Mutational analysis of a nanobody designed against a Stenotrophomonas ArsR family regulator

The target is an ArsR family transcriptional regulator from Stenotrophomonas, with the sequence: MSKKTFADRLKADRRLVLLRLLNEQPGKQANSSTLHAGLQFVHIVAERHEVIDDLRFLQMHQLVELEQLGDVNPDLYGVKLRSRGMDIVAGLVEVEGISPARRP

The starting nanobody, numbered sequentially and not by an antibody scheme, is: EVQLVESGGGLVQPGGSLRLSCAASDYTFGIILMGWYRQAPGKGREFVAAIGSGGLTLYADSVKGRFTISRDNSKNTVYLQMNSLRAEDTAVYYCAALGAGSSSQLYWGQGTQVTVSS

Modelled complex:
Amino acid sequence: MSKKTFADRLKADRRLVLLRLLNEQPGKQANSSTLHAGLQFVHIVAERHEVIDDLRFLQMHQLVELEQLGDVNPDLYGVKLRSRGMDIVAGLVEVEGISPARRP
Amino acid sequence: EVQLVESGGGLVQPGGSLRLSCAASDYTFGIILMGWYRQAPGKGREFVAAIGSGGLTLYADSVKGRFTISRDNSKNTVYLQMNSLRAEDTAVYYCAALGAGSSSQLYWGQGTQVTVSS
């Protein structure tokens, strides 16, 4: 039925990179600003709201936990990778809307 | 404060190879990513490749299959192996690092010139 658009593929790729960035962090956690900077560092251009939308998508699929970190900056979240999210990075689980991790 | 020192640039013929190195020192916060950008005369700075501590690698489309980024975590050193070099690869290559601190600080090296010319 639905064909994946170029935009859908870009979002799916970006979401995988977010999970991979988290997976490399001590404690498997980082704040949303750090994750956005990580995307920019690897030339994945996204607005702040798009990164937050991706993180909410990941939370909805129980791949990450989100915690709002302050009253002053409502767009700043602490993000912690859940075990199911680690399984995505390892290629053990696939979720529609997230690019699959490469298999051995 | 993070200091990045590049080495390995030089003059090479088309089709040749060079290996760039970047050593990181004097950091208080962890490094999330290290990588390479390049800037040709009259152009903006362009992403080349990045590597994370856990094996994440990403490349610009223009260098995929020709360049390989690698990391020696024991030395906090990143390498860029550049093969099948072309004239359009001529640029100043900058090492970059993204720190994990509260401000997600971006650090740059001084740059090393790579010139591909017959």
């Amino acid at each position: 039925m639905s064909k994946k658009t170029f935009a859908d593929r870009l979002k799916a790729d970006r979401r995988l990179v977010l999970l991979r960035l988290l997976n490399e962090q001590p404690g498997k956690q980082a704040n949303s600003s750090t994750l956005h900077a990580g995307l920019q560092f690897v030339h994945i251009v996204a607005e702040r709201h798009e990164v937050i939308d991706d993180l909410r998508f990941l939370q909805m699929h129980q791949l990450v936990e989100l915690e709002q970190l302050g009253d002053v900056n409502p767009d700043l979240y602490g993000v912690k990778l859940r075990s199911r999210g680690m399984d995505i990075v390892a290629g053990l689980v696939e979720v529609e809307g997230i690019s699959p991790a490469r298999r051995p | 404060e993070v200091q990045l020192v590049e080495s390995g640039g030089g003059l090479v013929q088309p089709g040749g190879s060079l290996r760039l190195s970047c050593a990181a020192s004097d950091y208080t916060f962890g490094i999330i990513l290290m990588g390479w950008y390049r800037q040709a005369p009259g152009k903006g700075r362009e992403f080349v490749a990045a590597i994370g501590s856990g094996g994440l690698t990403l490349y610009a489309d223009s260098v995929k299959g020709r360049f390989t980024i690698s990391r020696d975590n024991s030395k906090n050193t990143v390498y860029l192996q550049m093969n099948s070099l072309r004239a359009e690869d001529t640029a100043v290559y900058y090492c970059a690092a993204l720190g994990a601190g509260s401000s997600s600080q971006l650090y740059w090296g001084q740059g090393t010139q790579v010139t591909v010319s017959s």

All structures and changes in binding described here are computational predictions, not experimental observations.

The first design, Ile32→Asn/Gly52→Asn, underperforms the starting sequence in silico by a wide margin. Before mutation, Ile32 in CDR1 rests against target Gln25, and Gly52 in CDR2 grazes target Glu24. The mutant cannot be placed reliably on the target, so its contacts offer no explanation. The loss of a nonpolar side chain at position 32 or crowding at position 52 could each be responsible. The starting sequence remains the parent sequence.

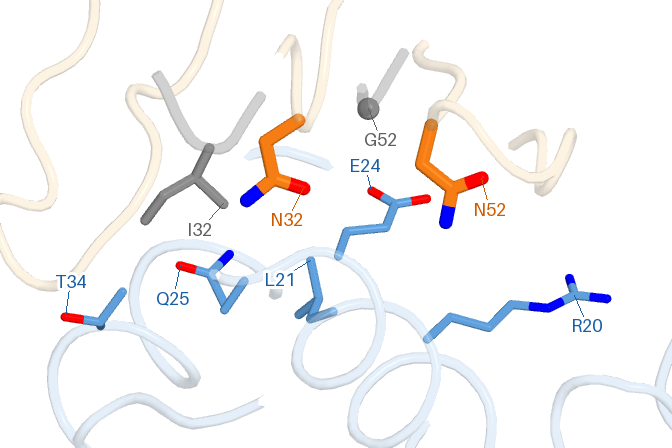
Ile32→Asn/Gly52→Asn near target Glu24 and Gln25, with old side chains in gray, new ones in orange and target residues in blue. Only one of the repeated predictions is pictured each time, with dashes for its possible hydrogen bonds; some don't hold up in repeat predictions, and the text doesn't count them.

With Ser53→Arg in CDR2, predicted binding is improved. The backbone hydrogen bond from this position to target Glu24 is preserved, and the arginine now also lies against that residue. The longer side chain probably covers more of the target, and its positive charge may suit the acidic neighbor, although no salt bridge is modelled. Arg53 is carried forward.

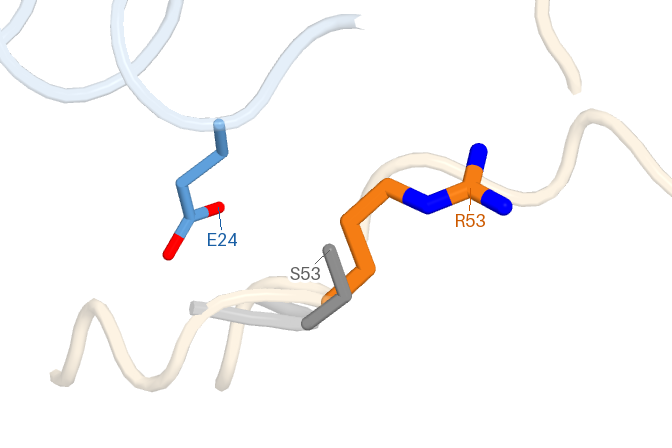
Ser53→Arg beside target Glu24.

Leu56→Ile, also in CDR2, is computed to be unfavorable. The leucine contacts target Arg20 and Leu21 and forms a backbone hydrogen bond to Glu24. Isoleucine keeps that bond and the Arg20 contact but leans on Glu24 in place of Leu21, while binder Leu58 loses target Val17. The two isomers are similarly hydrophobic, which suggests a matter of shape: branching next to the backbone may fit this helical surface less well. Leu56 is retained.

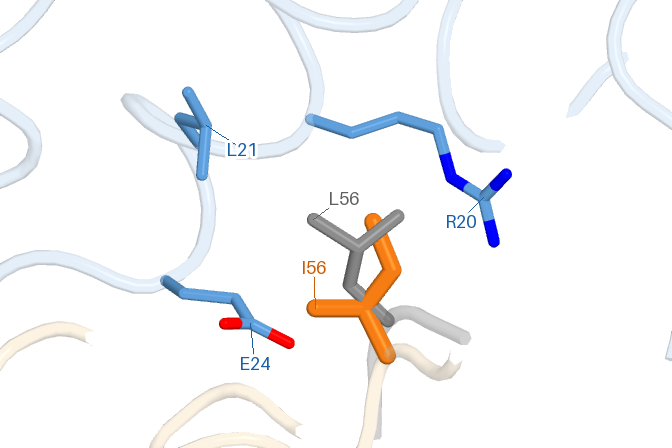
Leu56→Ile with target Arg20, Leu21 and Glu24.

The CDR3 mutation Ser104→Pro gives higher predicted affinity. In the parent sequence, the serine only brushes target Thr34 and Ala37, whereas proline sits against Ser33 and Ala37. Nearby, the backbone of binder Gly101 gains hydrogen bonds to target Asn31 and Thr34. Proline restricts backbone rotation, so it may both supply a compact nonpolar surface and hold the loop in a shape suited to these bonds. Pro104 joins the parent sequence.

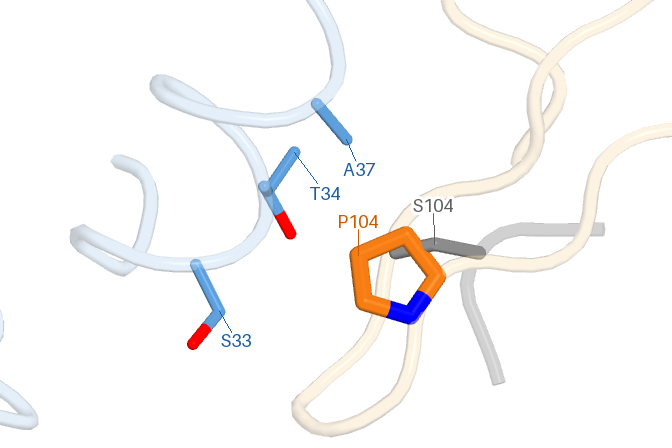
Ser104→Pro with target Ser33, Thr34 and Ala37.

On introducing Ala50→His at the start of CDR2, the modelled interface deteriorates severely. The alanine methyl group touches target Phe41, a ring that also contacts binder Leu33, Ala96, Leu98 and Leu106. No dependable binding arrangement is predicted with histidine. A likely reading is that the larger, more polar side chain intrudes on the space that the target ring occupies. The mutation is discarded.

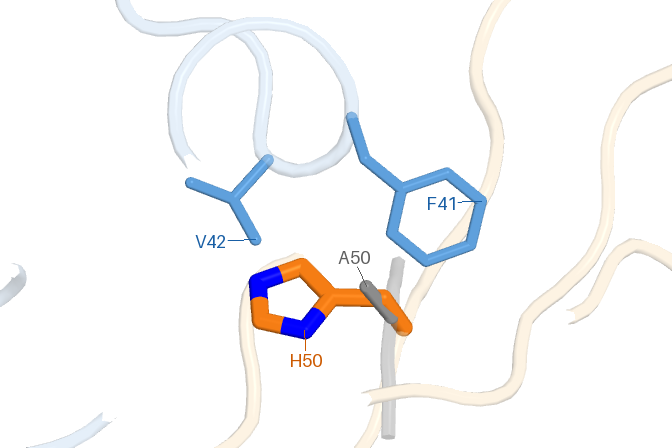
Ala50→His with target Phe41 and Val42.

Arg53→Pro reduces predicted binding. In the current parent sequence, the arginine contacts target Glu24 and Pro26 and hydrogen-bonds to Glu24 through its backbone. Proline still touches Glu24, but the bond and the Pro26 contact disappear, and binder Leu56 loses target Leu21. Unlike serine and arginine, proline has no backbone NH to donate to a carboxylate, which plausibly accounts for the decline. Arg53 stays.

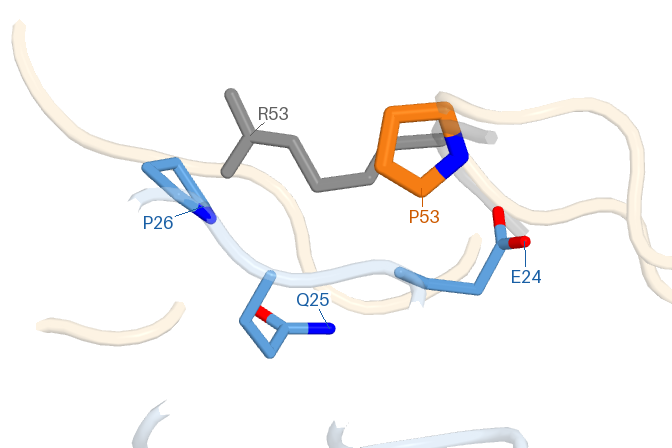
Arg53→Pro with target Glu24, Gln25 and Pro26.

For Gly54→Val/Gly55→Ala, predicted binding is essentially unchanged. Both CDR2 positions keep their backbone hydrogen bonds to target Glu24. Val54 gains a contact with that glutamate as binder Arg53 gives one up, and the backbone of binder Thr57 bonds to target Arg20. The turn appears to tolerate these side chains because its main interactions are made by the backbone, but the rearrangement brings no net benefit and neither mutation is kept.

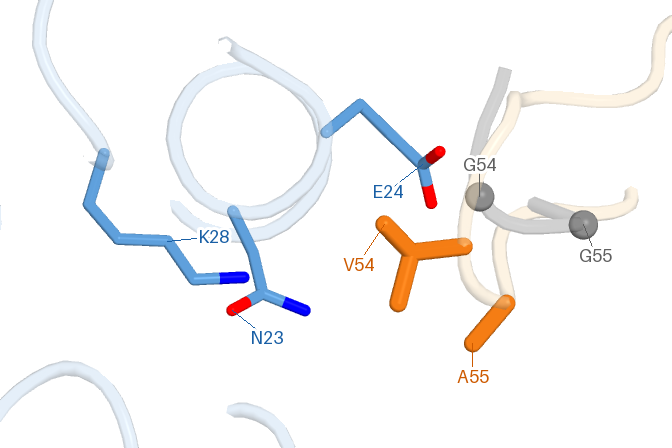
Gly54→Val/Gly55→Ala with target Asn23, Glu24 and Lys28.

The design carrying Pro104→Gly underperforms the parent sequence in silico. The proline's contacts with target Ser33 and Ala37 shrink to a marginal touch on Ala37. Binder Gly101 also loses its hydrogen bond to target Asn31, and binder Arg53 parts from target Pro26. Glycine removes the ring and frees the backbone, so the result is consistent with a role for either packing or rigidity. Pro104 is retained.

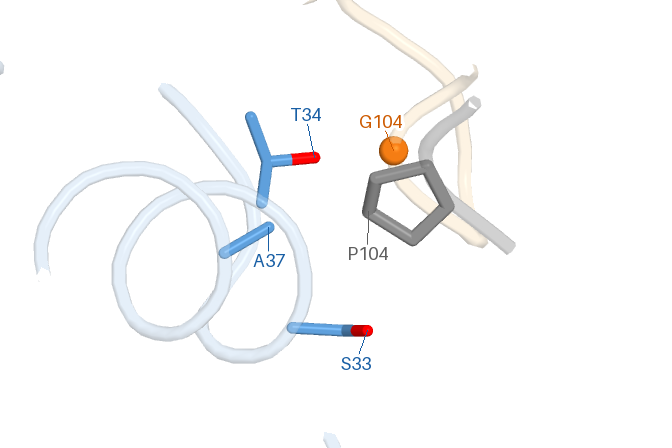
Pro104→Gly with target Ser33, Thr34 and Ala37.

Leu33→Phe/Gly52→Asp is computed to be strongly unfavorable. Leu33 in CDR1 normally fits among target Leu21, Gly38 and Phe41, and binder Gly52 lies at the edge of target Glu24. The mutant yields no trustworthy model of the complex. Phenylalanine may be too bulky for its site, and aspartate may be repelled by the glutamate. Position 52 was also altered in the first design, but always alongside another mutation, so a need for glycine is only suggested. The parent sequence stands.

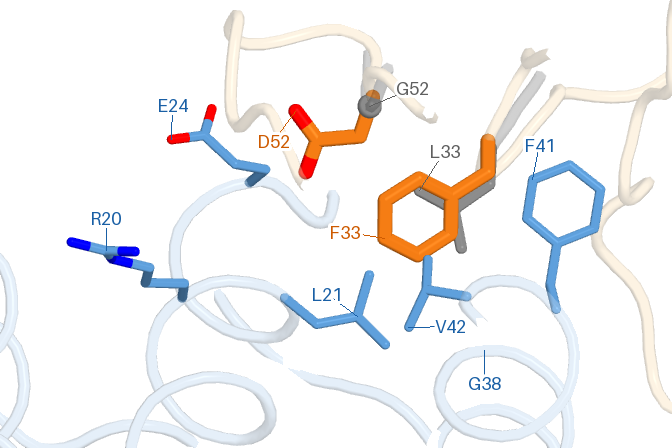
Leu33→Phe/Gly52→Asp with target Leu21, Glu24, Gly38 and Phe41.

With Pro104→Thr, predicted affinity is lower. Threonine forms a hydrogen bond to target Thr34 but gives up the packing against Ser33 and Ala37. The bonds from binder Gly101 to target Asn31 and Thr34 are lost, as is the contact between binder Arg53 and target Pro26. The new polar contact apparently cannot replace the loop arrangement that proline supports, and the mutation is not adopted.

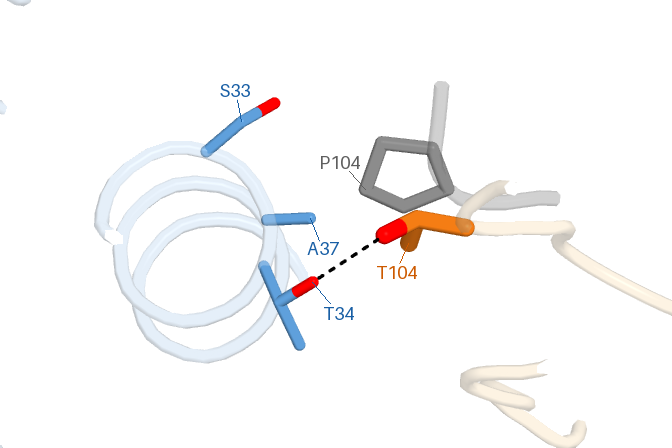
Pro104→Thr with target Ser33, Thr34 and Ala37.

The CDR3 pair Leu98→Tyr/Pro104→Tyr greatly reduces predicted binding. Tyr98 keeps the leucine's contacts with target Ala37 and Phe41, adds Gly38 and hydrogen-bonds to the Thr34 backbone. Tyr104 lies against target Thr34 instead of Ser33 and Ala37. Elsewhere, binder Leu33, Ala50 and Arg53 lose their packing with target Gly38, Phe41 and Glu24, respectively. The large rings may make local contacts at the expense of the overall fit, although the effect of Tyr98 cannot be separated from the loss of proline. Neither is carried forward.

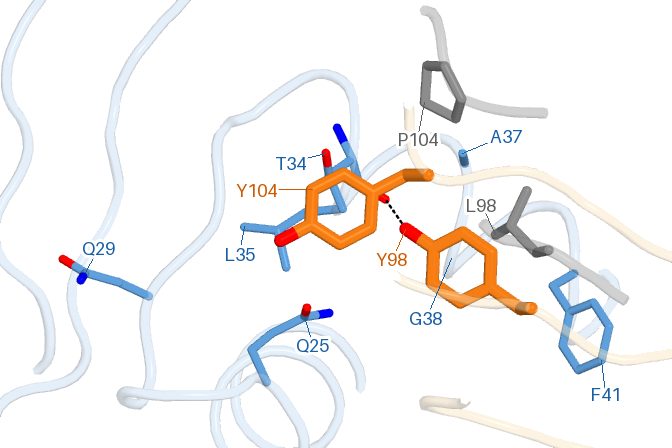
Leu98→Tyr/Pro104→Tyr with target Thr34, Ala37, Gly38 and Phe41.

After Leu56→Asn, the modelled interface deteriorates. Asparagine keeps the backbone bond to target Glu24 and adds a side-chain hydrogen bond and packing there, but it abandons Arg20 and Leu21. Binder Gly55 also loses its bond to the glutamate. Together with the isoleucine result, this suggests that the position needs both the shape and the nonpolar character of leucine, which is kept.

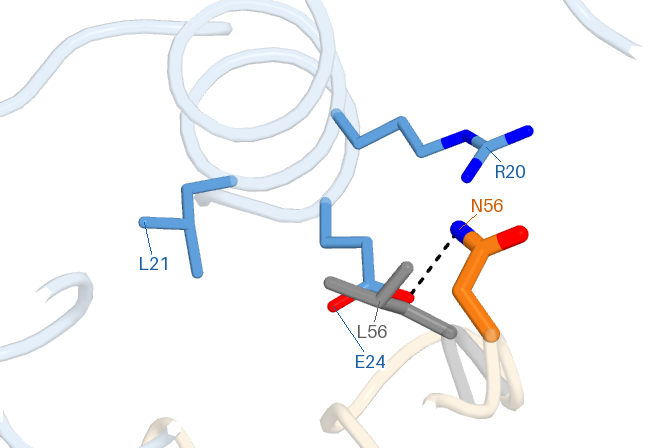
Leu56→Asn with target Arg20, Leu21 and Glu24.

Met34→Ser/Gly54→Thr lowers predicted affinity. Position 34 in CDR1 makes only glancing contact with target Phe41 as either residue. Thr54 adds a side-chain hydrogen bond to target Glu24, but that glutamate loses its packing with binder Arg53 and its bond to binder Gly55, and binder Leu56 separates from target Leu21. Threonine may disturb the CDR2 turn, or serine may leave a cavity where methionine usually points into the nanobody core. The design does not distinguish these possibilities and is set aside.

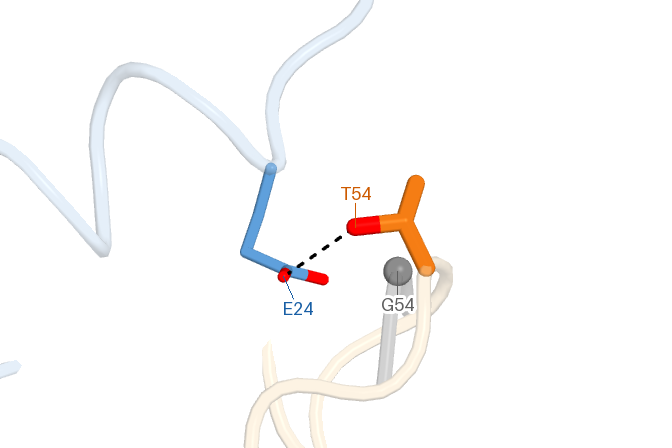
Gly54→Thr beside target Glu24.

Gly54→Arg/Leu58→Phe, both in CDR2, outperforms the parent sequence in silico. Whereas Leu58 reaches only target Val42 at this stage, phenylalanine spans Val17, Leu21 and Val42. Arg54 keeps the backbone bond to target Glu24 and lies against it, though close to the like charge of target Lys28. Framework Tyr37 of the binder gains packing with target Phe41, while binder Leu56 loses target Leu21. Fuller coverage of the hydrophobic patch is a plausible cause, but neither mutation is tested alone. Both enter the parent sequence.

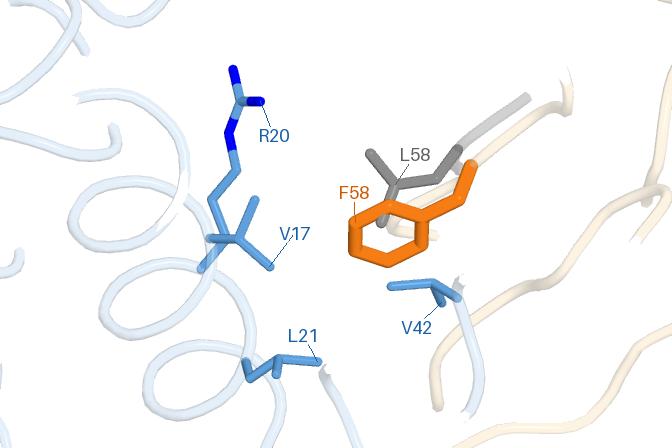
Leu58→Phe with target Val17, Arg20, Leu21 and Val42.

Arg54→Lys leaves predicted affinity about the same. Lysine reproduces the backbone bond and packing with target Glu24, as well as the proximity to target Lys28. Binder Gly55 loses its bond to the glutamate without evident cost. The two long, positively charged side chains appear interchangeable here, and Arg54 is retained.

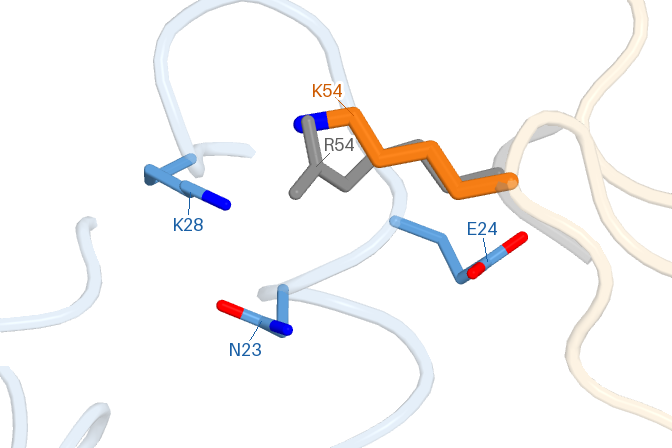
Arg54→Lys with target Asn23, Glu24 and Lys28.

Gly55→His is computed to be roughly neutral. The backbone hydrogen bond to target Glu24 gives way to a faint contact, and binder Tyr37 no longer rests against target Phe41. The contacts do not show what, if anything, offsets these losses, but the result again suggests that the bond from position 55 is dispensable. Gly55 stays.

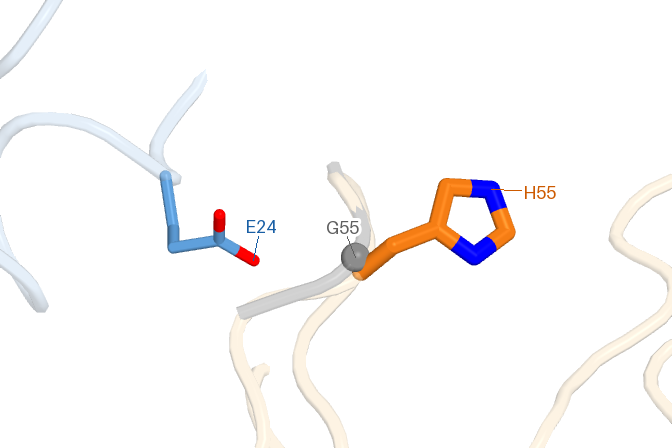
Gly55→His beside target Glu24.

The best design overall is Ser53→Arg/Gly54→Arg/Leu58→Phe/Ser104→Pro, which far outperforms the starting nanobody in silico and has a confidently modelled interface. Its sequence is: EVQLVESGGGLVQPGGSLRLSCAASDYTFGIILMGWYRQAPGKGREFVAAIGRRGLTFYADSVKGRFTISRDNSKNTVYLQMNSLRAEDTAVYYCAALGAGSSPQLYWGQGTQVTVSS

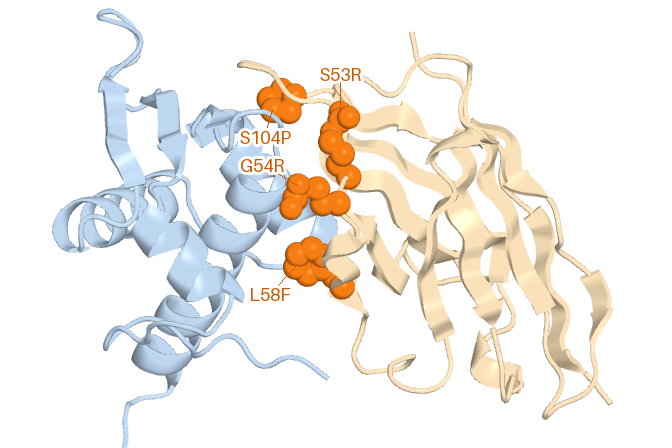
The final complex, with the target in pale blue, the binder in pale orange and the side chains that differ from the start as orange spheres.

The predictions favor a binder that surrounds target Phe41 with alanines at positions 50 and 96 and leucines at 33, 98 and 106, while Tyr37 contacts that residue and bonds to its backbone. Alongside, binder Phe47 covers target Val42 and His43, and binder Ile32 meets target Gln25 and Thr34. Of these, positions 37, 47, 96 and 106 are supported by modelled contacts alone. The target surface formed by Val17, Arg20, Leu21 and Val42 is best served by leucine at 56 and phenylalanine at 58, the latter assessed only together with Arg54. Target Glu24 calls for backbone hydrogen bonds from CDR2, with arginine preferred at 53, arginine or lysine accepted at 54 and some latitude at 55. In CDR3, proline at 104 is favored over serine, glycine and threonine, probably because it fits against target Ser33 and Ala37 and supports the bonds made by binder Gly101.

The predictions disfavor histidine at 50, proline at 53 and isoleucine or asparagine at 56. They also argue against the paired mutations that replace Gly52 or put aromatic rings at 33 or 98, and against gaining a side-chain hydrogen bond at the cost of existing packing and backbone bonds.